Substitutions in a nanobody against an ABC transporter domain-containing protein

The target is an ABC transporter domain-containing protein from Cytophagales.

Target sequence: MLEIKMQEASKRFQYEWIFKNITLDLAAGSKTAIRGSNGSGKSTLLKCISGLIPTTEGKITYFLKGIQIPDAEIYRHLVLSAPYLELPEEFTLIELLRFHFKFKKIIENISFDKMMENMFLKEHQNKPISQFSSGMKQRLKIGLCFFSDAPFVLLDEPTSNLDERGINWYLDMVKEFGKERTILVCSNDAKEYTFCQNHINVEEYKIKQSI

Starting nanobody, numbered sequentially along the chain: QVQLVESGGGLVQAGDSLRLSCAASGRTSDISSMAWFRQAPGKEREFVAAIIVEGGFRYYADSVRGRFTISKDNAKNTVNLRMNSLKSEDTAIYYCAALRRGLFLIAVEPEDYDYWGQGTQVTVSS

Co-folded model of the target and the binder:
């Protein structure tokens, strides 16, 4: 399982600090919700923690079984589902699965057929992703996270575009495939993070303009 | 080292489409992502779109999301930017950039990118 240490982590765009001086540890195997109003910096914090973009000040370090992961190798240990991270829509579903799993290990004892059945996408295996509904694309993003053997799972608005059946499926995926993983969820919707023991409110780390 | 060569720029009318290409050569195995930036006259270079080499995920600036599509032709080691529904505000020099593996999957600041092409002009007339 993966542990994350933040030491005065701060992010600024031009002259506006999105957050400043976040110092905390995310224990290995923890389930943490990142909360705050829309536009408060939840996604920015998740982008920094995932190594998608750099912090402006401070640092974020990652430990697997007590050993620090070198910066160049962090991407091998994480998966991210987010609205700003788009699927390669020119691929068919089966082509995308083959491509993705060149870079990520598949979890034990699951075939591409079983993945597609689990996501309710089996009938669409030769269909380009560009022709998928928003709900199909969202299930695919979530499936790619949980069918990948990665200790760190990052989810930004994971039930966006999902109906009630899709939300229950997402929660079942977390329950079945998320036990041993460190999970972060950006959300303002309590049903998306019912399994999280820890919470971060990003608004507590904003700099007050009048002070 | 990595060399990047853009092509496909030109003059088009608002509402038209245009496709830019960026050919990468050299030690491309060290690249984590490739990106497009643009610079309008009198403005700073700004992020447009990126493709993460491993996994194939794409990341877009809000101003172009839904109109532009970044893709990669693995056989030719070429990254393309399909620009649909072009507006006069899309007029700029477009630059291809590459980020070395190791620090981050992408970056949105030009200072973080390691390799740059010379740029190709896109002009959108109304």

All structures and binding effects described here are predicted by computation, and none is measured experimentally.

Trial 1. The starting nanobody serves as the working design, the best so far, against which a variant is compared. F57S replaces Phe57 in CDR2, whose ring packs against target Leu85 and Leu87. In this binder, the substitution is predicted to reduce binding sharply. The variant has no reliable bound pose, probably because a small, polar serine cannot cover the two leucines as the ring does.

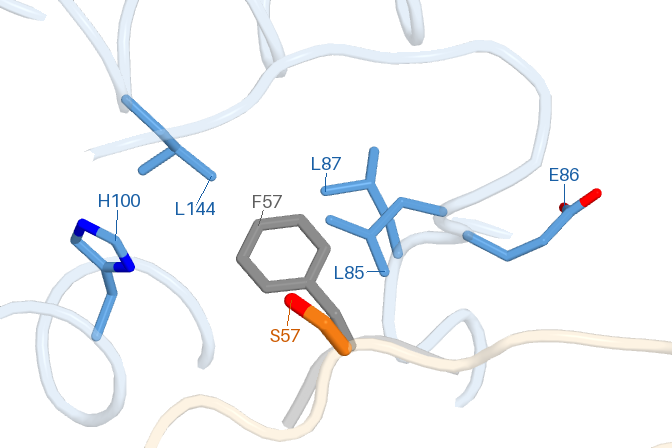
F57S laid onto the earlier design's pose near target Leu85, Glu86 and Leu87, with the old side chain in gray, the new one in orange and target residues in blue. Each close-up shows one of several predicted models, with close polar atoms joined by dashes; only those that persist from model to model count as bonds in the text.

Trial 2. I52F changes Ile52 in CDR2, which only grazes target Leu52 and Leu85. There is reason to expect that it makes binding much weaker. The model cannot place the variant with confidence. Although the neighbors are hydrophobic, the space between them may be too small for a rigid ring.

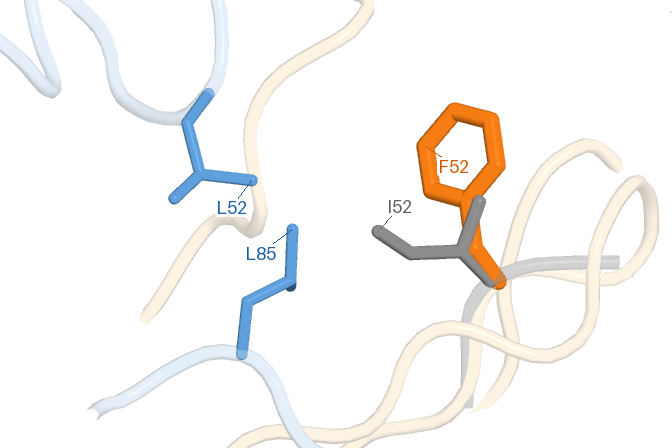
I52F laid onto the earlier design's pose, with target Leu52 and Leu85.

Trial 3. F57P returns to the binder's Phe57 and its packing on target Leu85 and Leu87. The predicted hold on the target becomes far looser, and no dependable pose emerges. Like serine, proline lacks the broad aromatic face, and it may also distort the backbone beside binder Arg58, which hydrogen-bonds to the target's main chain.

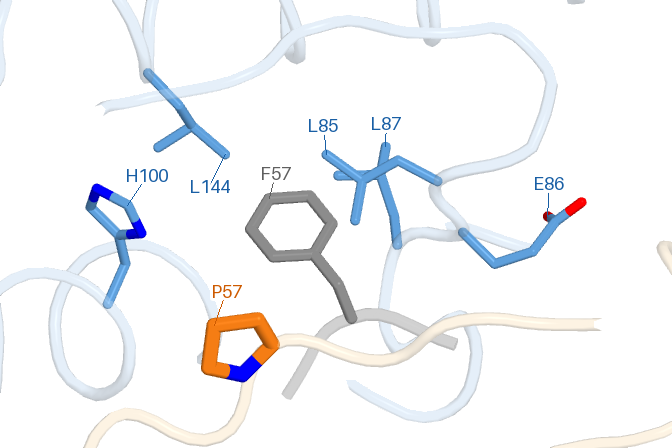
F57P with target Leu85, Glu86, Leu87, His100 and Leu144.

Trial 4. G55P alters Gly55 in CDR2, which lightly brushes target Pro88, Phe99, His100 and Phe103. Modelled engagement of the target wanes, and the variant's placement is uncertain. Glycine allows backbone angles that proline cannot adopt, so the loop may lose the turn it needs here.

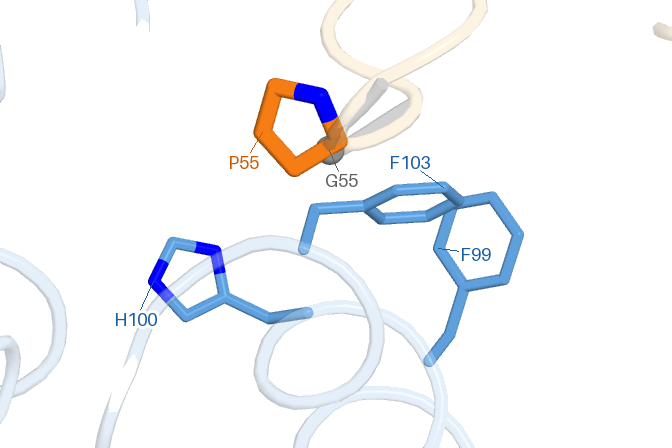
G55P with target Phe99, His100 and Phe103.

Trial 5. V108L lengthens Val108 in CDR3, which has no steady contact with the target. The predicted effect on binding is positive. Leu108 packs against target Ile53, suggesting that the extra carbon brings a hydrophobic surface within reach. V108L is carried into the working design.

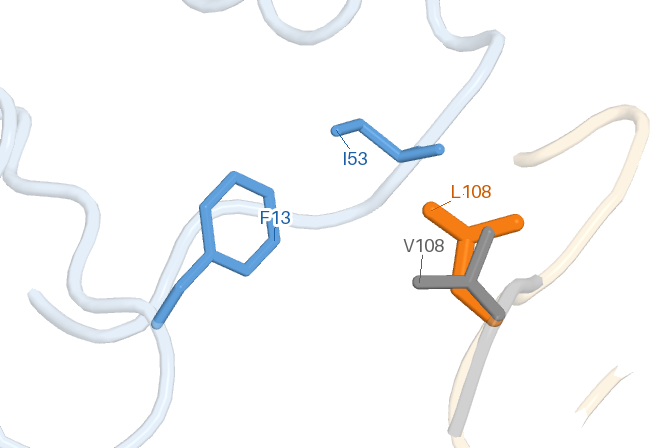
V108L with target Phe13 and Ile53.

Trial 6. L108F enlarges the binder's new Leu108, which rests on target Ile53. In this binder, the substitution greatly reduces predicted binding. No convincing complex is found. Since even valine allows a bound pose without a steady contact, crowding by the ring is a likelier cause than lost packing alone. Leucine stays.

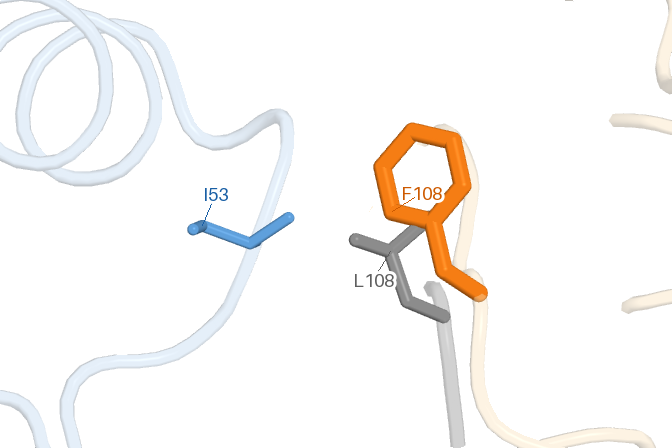
L108F with target Ile53.

Trial 7. R101P and I106L are made together in CDR3. Arg101 hydrogen-bonds to and packs against target Tyr75, while Ile106 shares a backbone hydrogen bond with target Leu52 and packs on Leu52 and Ile53. The pair is expected to make binding much weaker. The variant has no reliable pose. Proline could reshape the loop, and leucine could fit less snugly than isoleucine, but the trial cannot separate these possibilities.

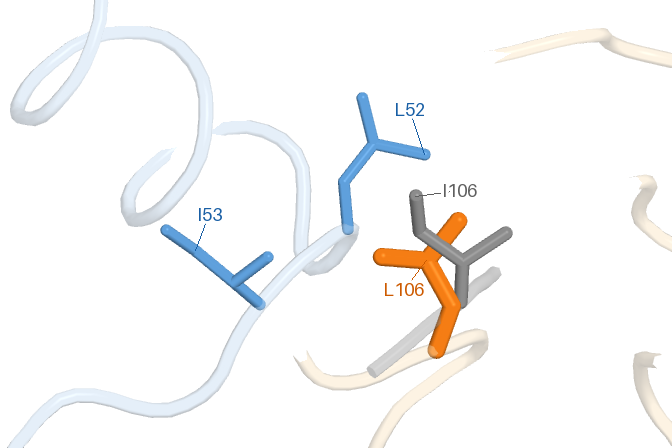
I106L with target Leu52 and Ile53.

Trial 8. L105R replaces Leu105 in CDR3, which forms a backbone hydrogen bond with target Gly51 and packs on Leu52 and Tyr75. The computed hold on the target tightens. Arg105 keeps these contacts and adds a backbone hydrogen bond with target Leu52. Its long aliphatic stem can stand in for leucine, and because the new bond joins main chains, the gain may come from better seating of the loop more than from charge. L105R joins the working design.

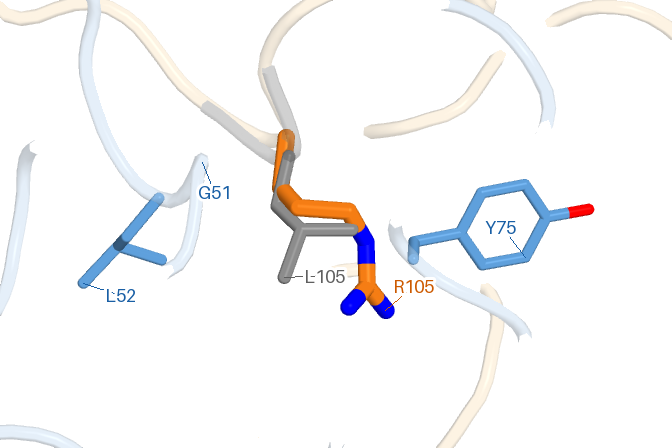
L105R with target Gly51, Leu52 and Tyr75.

Trial 9. L103I swaps Leu103 in CDR3, which packs against target Asp71, for its isomer. Predicted engagement of the target falls steeply. Ile103 still touches Asp71, but binder Arg105 loses its backbone hydrogen bond with target Leu52. Isoleucine branches closer to the main chain than leucine does, which may shift the loop out of position.

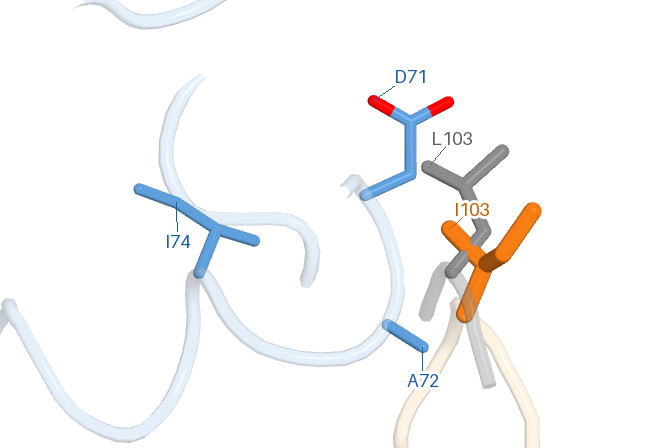
L103I with target Asp71, Ala72 and Ile74.

Trial 10. R101K changes the binder's Arg101, which packs on and hydrogen-bonds to target Tyr75. The computed effect on binding is about neutral. Lys101 makes no steady target contact, so the arginine's interaction with Tyr75 appears to contribute little. With no clear gain, the working design keeps arginine.

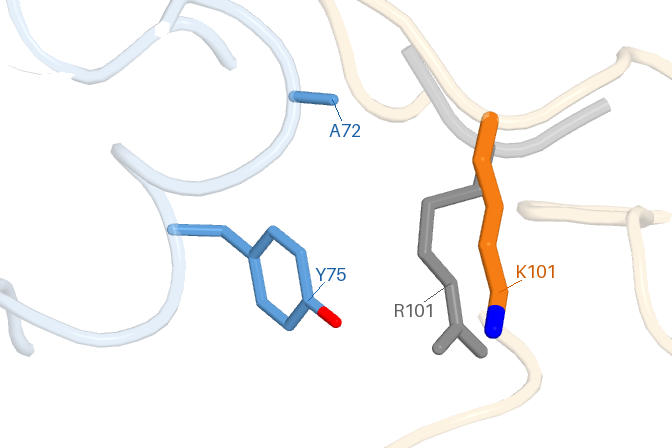
R101K with target Ala72 and Tyr75.

Trial 11. F57Y adds a hydroxyl to the binder's Phe57, the ring lying on target Leu85 and Leu87. In this binder, the substitution is predicted to boost binding. Tyr57 packs on the same leucines and shows no new hydrogen bond, so the contacts do not explain the gain. Alongside the serine and proline variants, the result suggests that this site favors an aromatic ring. F57Y is carried forward.

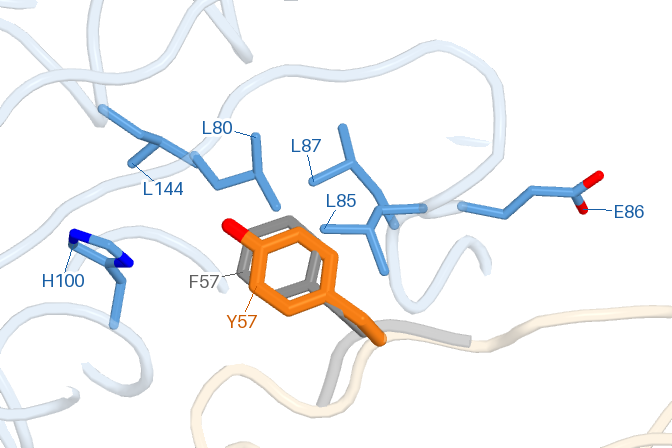
F57Y with target Leu80, Leu85, Glu86, Leu87, His100 and Leu144.

Trial 12. V53Y replaces Val53 in CDR2, which is in marginal contact with target Phe99 and Phe103. There is reason to expect far weaker binding. Tyr53 finds no steady partner on the target, and binder Glu54 loses the salt bridge it makes with target Lys104 in the working design. The bulky ring may displace this part of CDR2 without offering any packing in return.

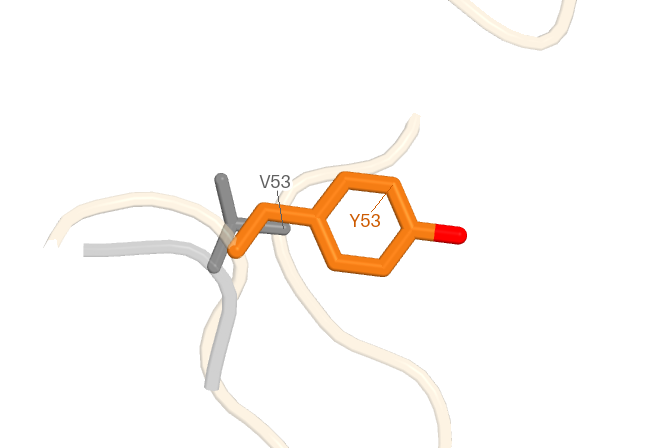
V53Y, with no target residue close enough to be drawn.

Trial 13. E54D shortens Glu54 in CDR2, which packs on target Tyr75 and Phe103 and pairs with Lys104. The modelled hold on the target is neither clearly tighter nor clearly looser. Asp54 retains only the Phe103 contact, presumably because it has less reach. The salt bridge therefore seems dispensable, and its loss alone is unlikely to explain trial 12. Glutamate remains in the working design.

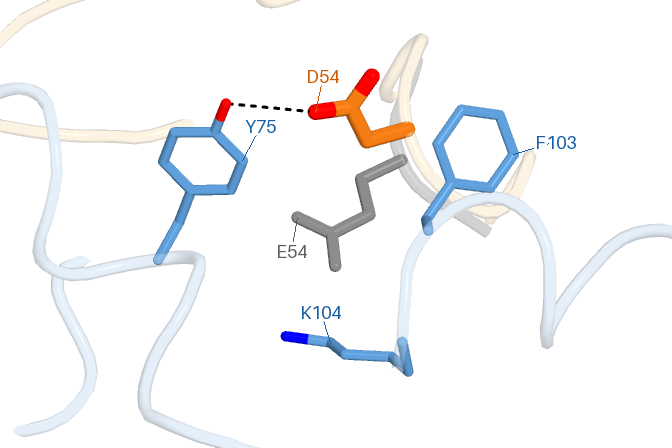
E54D with target Tyr75, Phe103 and Lys104.

Trial 14. F104G and D112Y are introduced together in CDR3. In the working design, Phe104 packs against target Leu52, Tyr75, Leu78, Leu80 and Leu85, whereas Asp112 just skims target Pro54. Predicted engagement of the target intensifies. Gly104 lies only lightly against the target stretch from Gly51 to Pro54, while Tyr112 packs on Pro54 and hydrogen-bonds to the backbone of Thr55. Elsewhere, binder Ala107 gains packing on target Pro54, binder Glu109 forms a salt bridge with target Lys11, and binder Glu54 gives up its bridge to target Lys104. Glycine may let the loop resettle, and tyrosine's flat ring suits a proline surface, but neither substitution is tested alone and neither can take the credit. Both enter the working design.

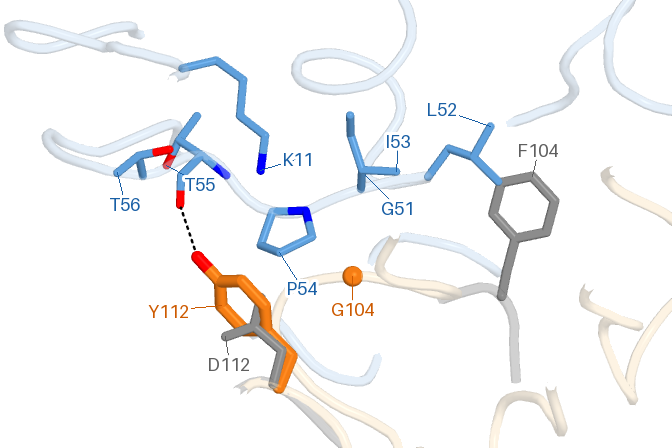
F104G and D112Y, with the old binder laid onto the new pose, beside target Lys11 and the stretch from Gly51 to Thr56.

Trial 15. E109D shortens Glu109 in CDR3, which forms the salt bridge with target Lys11 and packs on Phe13. The predicted effect on binding is strongly negative. Asp109 loses both interactions and only grazes target Arg12. The charge is unchanged, so reach is the likely issue: glutamate's extra methylene appears necessary to lie along the ring and meet the lysine.

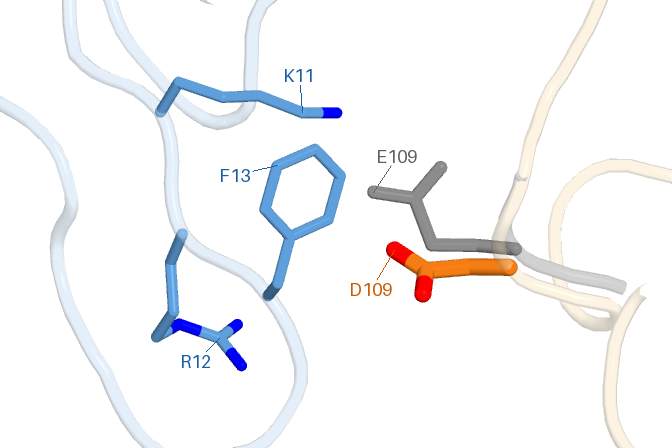
E109D with target Lys11, Arg12 and Phe13.

Trial 16. L103D puts an acid in place of the binder's Leu103, which packs against target Asp71. In this binder, the substitution does not appreciably alter predicted binding. Asp103 sits close to the like charge of Asp71, while binder Arg101 regains a hydrogen bond to target Tyr75. Aspartate, like leucine and unlike isoleucine, is unbranched at its first side-chain carbon, so shape near the backbone may matter more here than hydrophobicity. The working design retains leucine.

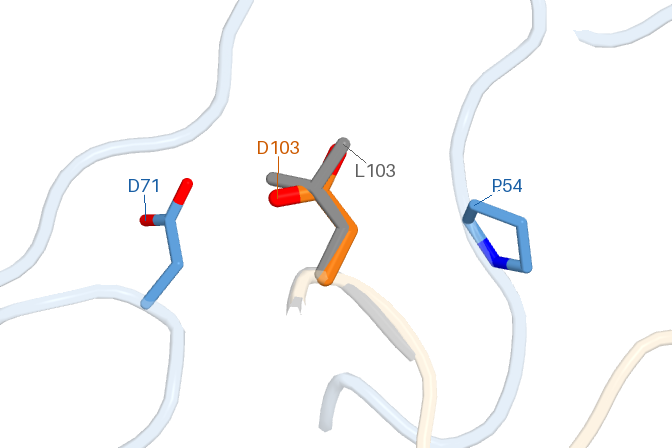
L103D with target Pro54 and Asp71.

Trial 17. R58E reverses the charge of Arg58 in CDR2, which shares a backbone hydrogen bond with target Glu86, packs on Pro88 and forms a salt bridge with Glu90. Binding is expected to become much weaker. The model settles on no trustworthy pose. A glutamate here would forfeit the salt bridge and probably be repelled by this acidic target loop, and the working design keeps arginine.

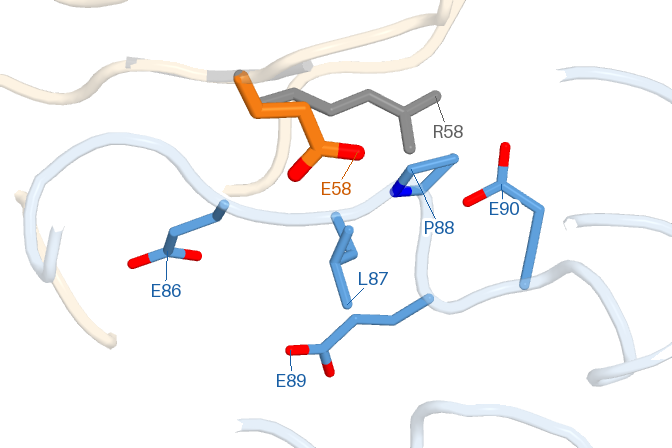
R58E laid onto the earlier design's pose, with target Glu86, Leu87, Pro88, Glu89 and Glu90.

The best design overall is the one from trial 14, carrying F57Y, F104G, L105R, V108L and D112Y. It is predicted to bind far better than the starting nanobody, and its interface is modelled with confidence.

Final sequence: QVQLVESGGGLVQAGDSLRLSCAASGRTSDISSMAWFRQAPGKEREFVAAIIVEGGYRYYADSVRGRFTISKDNAKNTVNLRMNSLKSEDTAIYYCAALRRGLGRIALEPEYYDYWGQGTQVTVSS

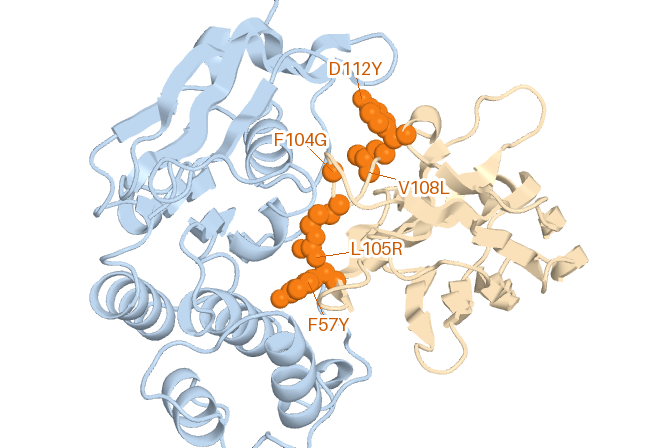
The whole final complex, with the target in pale blue, the binder in pale orange and the side chains that differ from the start as orange spheres.

The predictions favor a binder that grips two main regions of this target. At the loop from Pro83 to Glu90, they favor an aromatic residue at binder position 57, preferably tyrosine, over target Leu85 and Leu87, and arginine at 58 facing target Glu90. Binder Tyr59 against target Lys47 and Tyr84, and binder Tyr60 and Arg65 against target Glu86, add contacts that these trials do not test.

Along the target stretch from Gly51 to Thr55, the predictions favor backbone pairing through binder Arg105 and Ile106, with Gly104 and Tyr112 supported only as a pair. Beside this stretch, they favor a medium-sized aliphatic leucine at binder position 108, which packs on target Phe13 in the final model, and a full-length glutamate at 109 to reach target Lys11.

Binder positions 54, 101 and 103 accept aspartate, lysine and aspartate, respectively, with little predicted change. The predictions argue against aromatic bulk at binder positions 52, 53 and 108, proline at 55 or 57, serine at 57, an acid at 58, isoleucine at 103, a shorter acid at 109, and the combination of Pro101 with Leu106.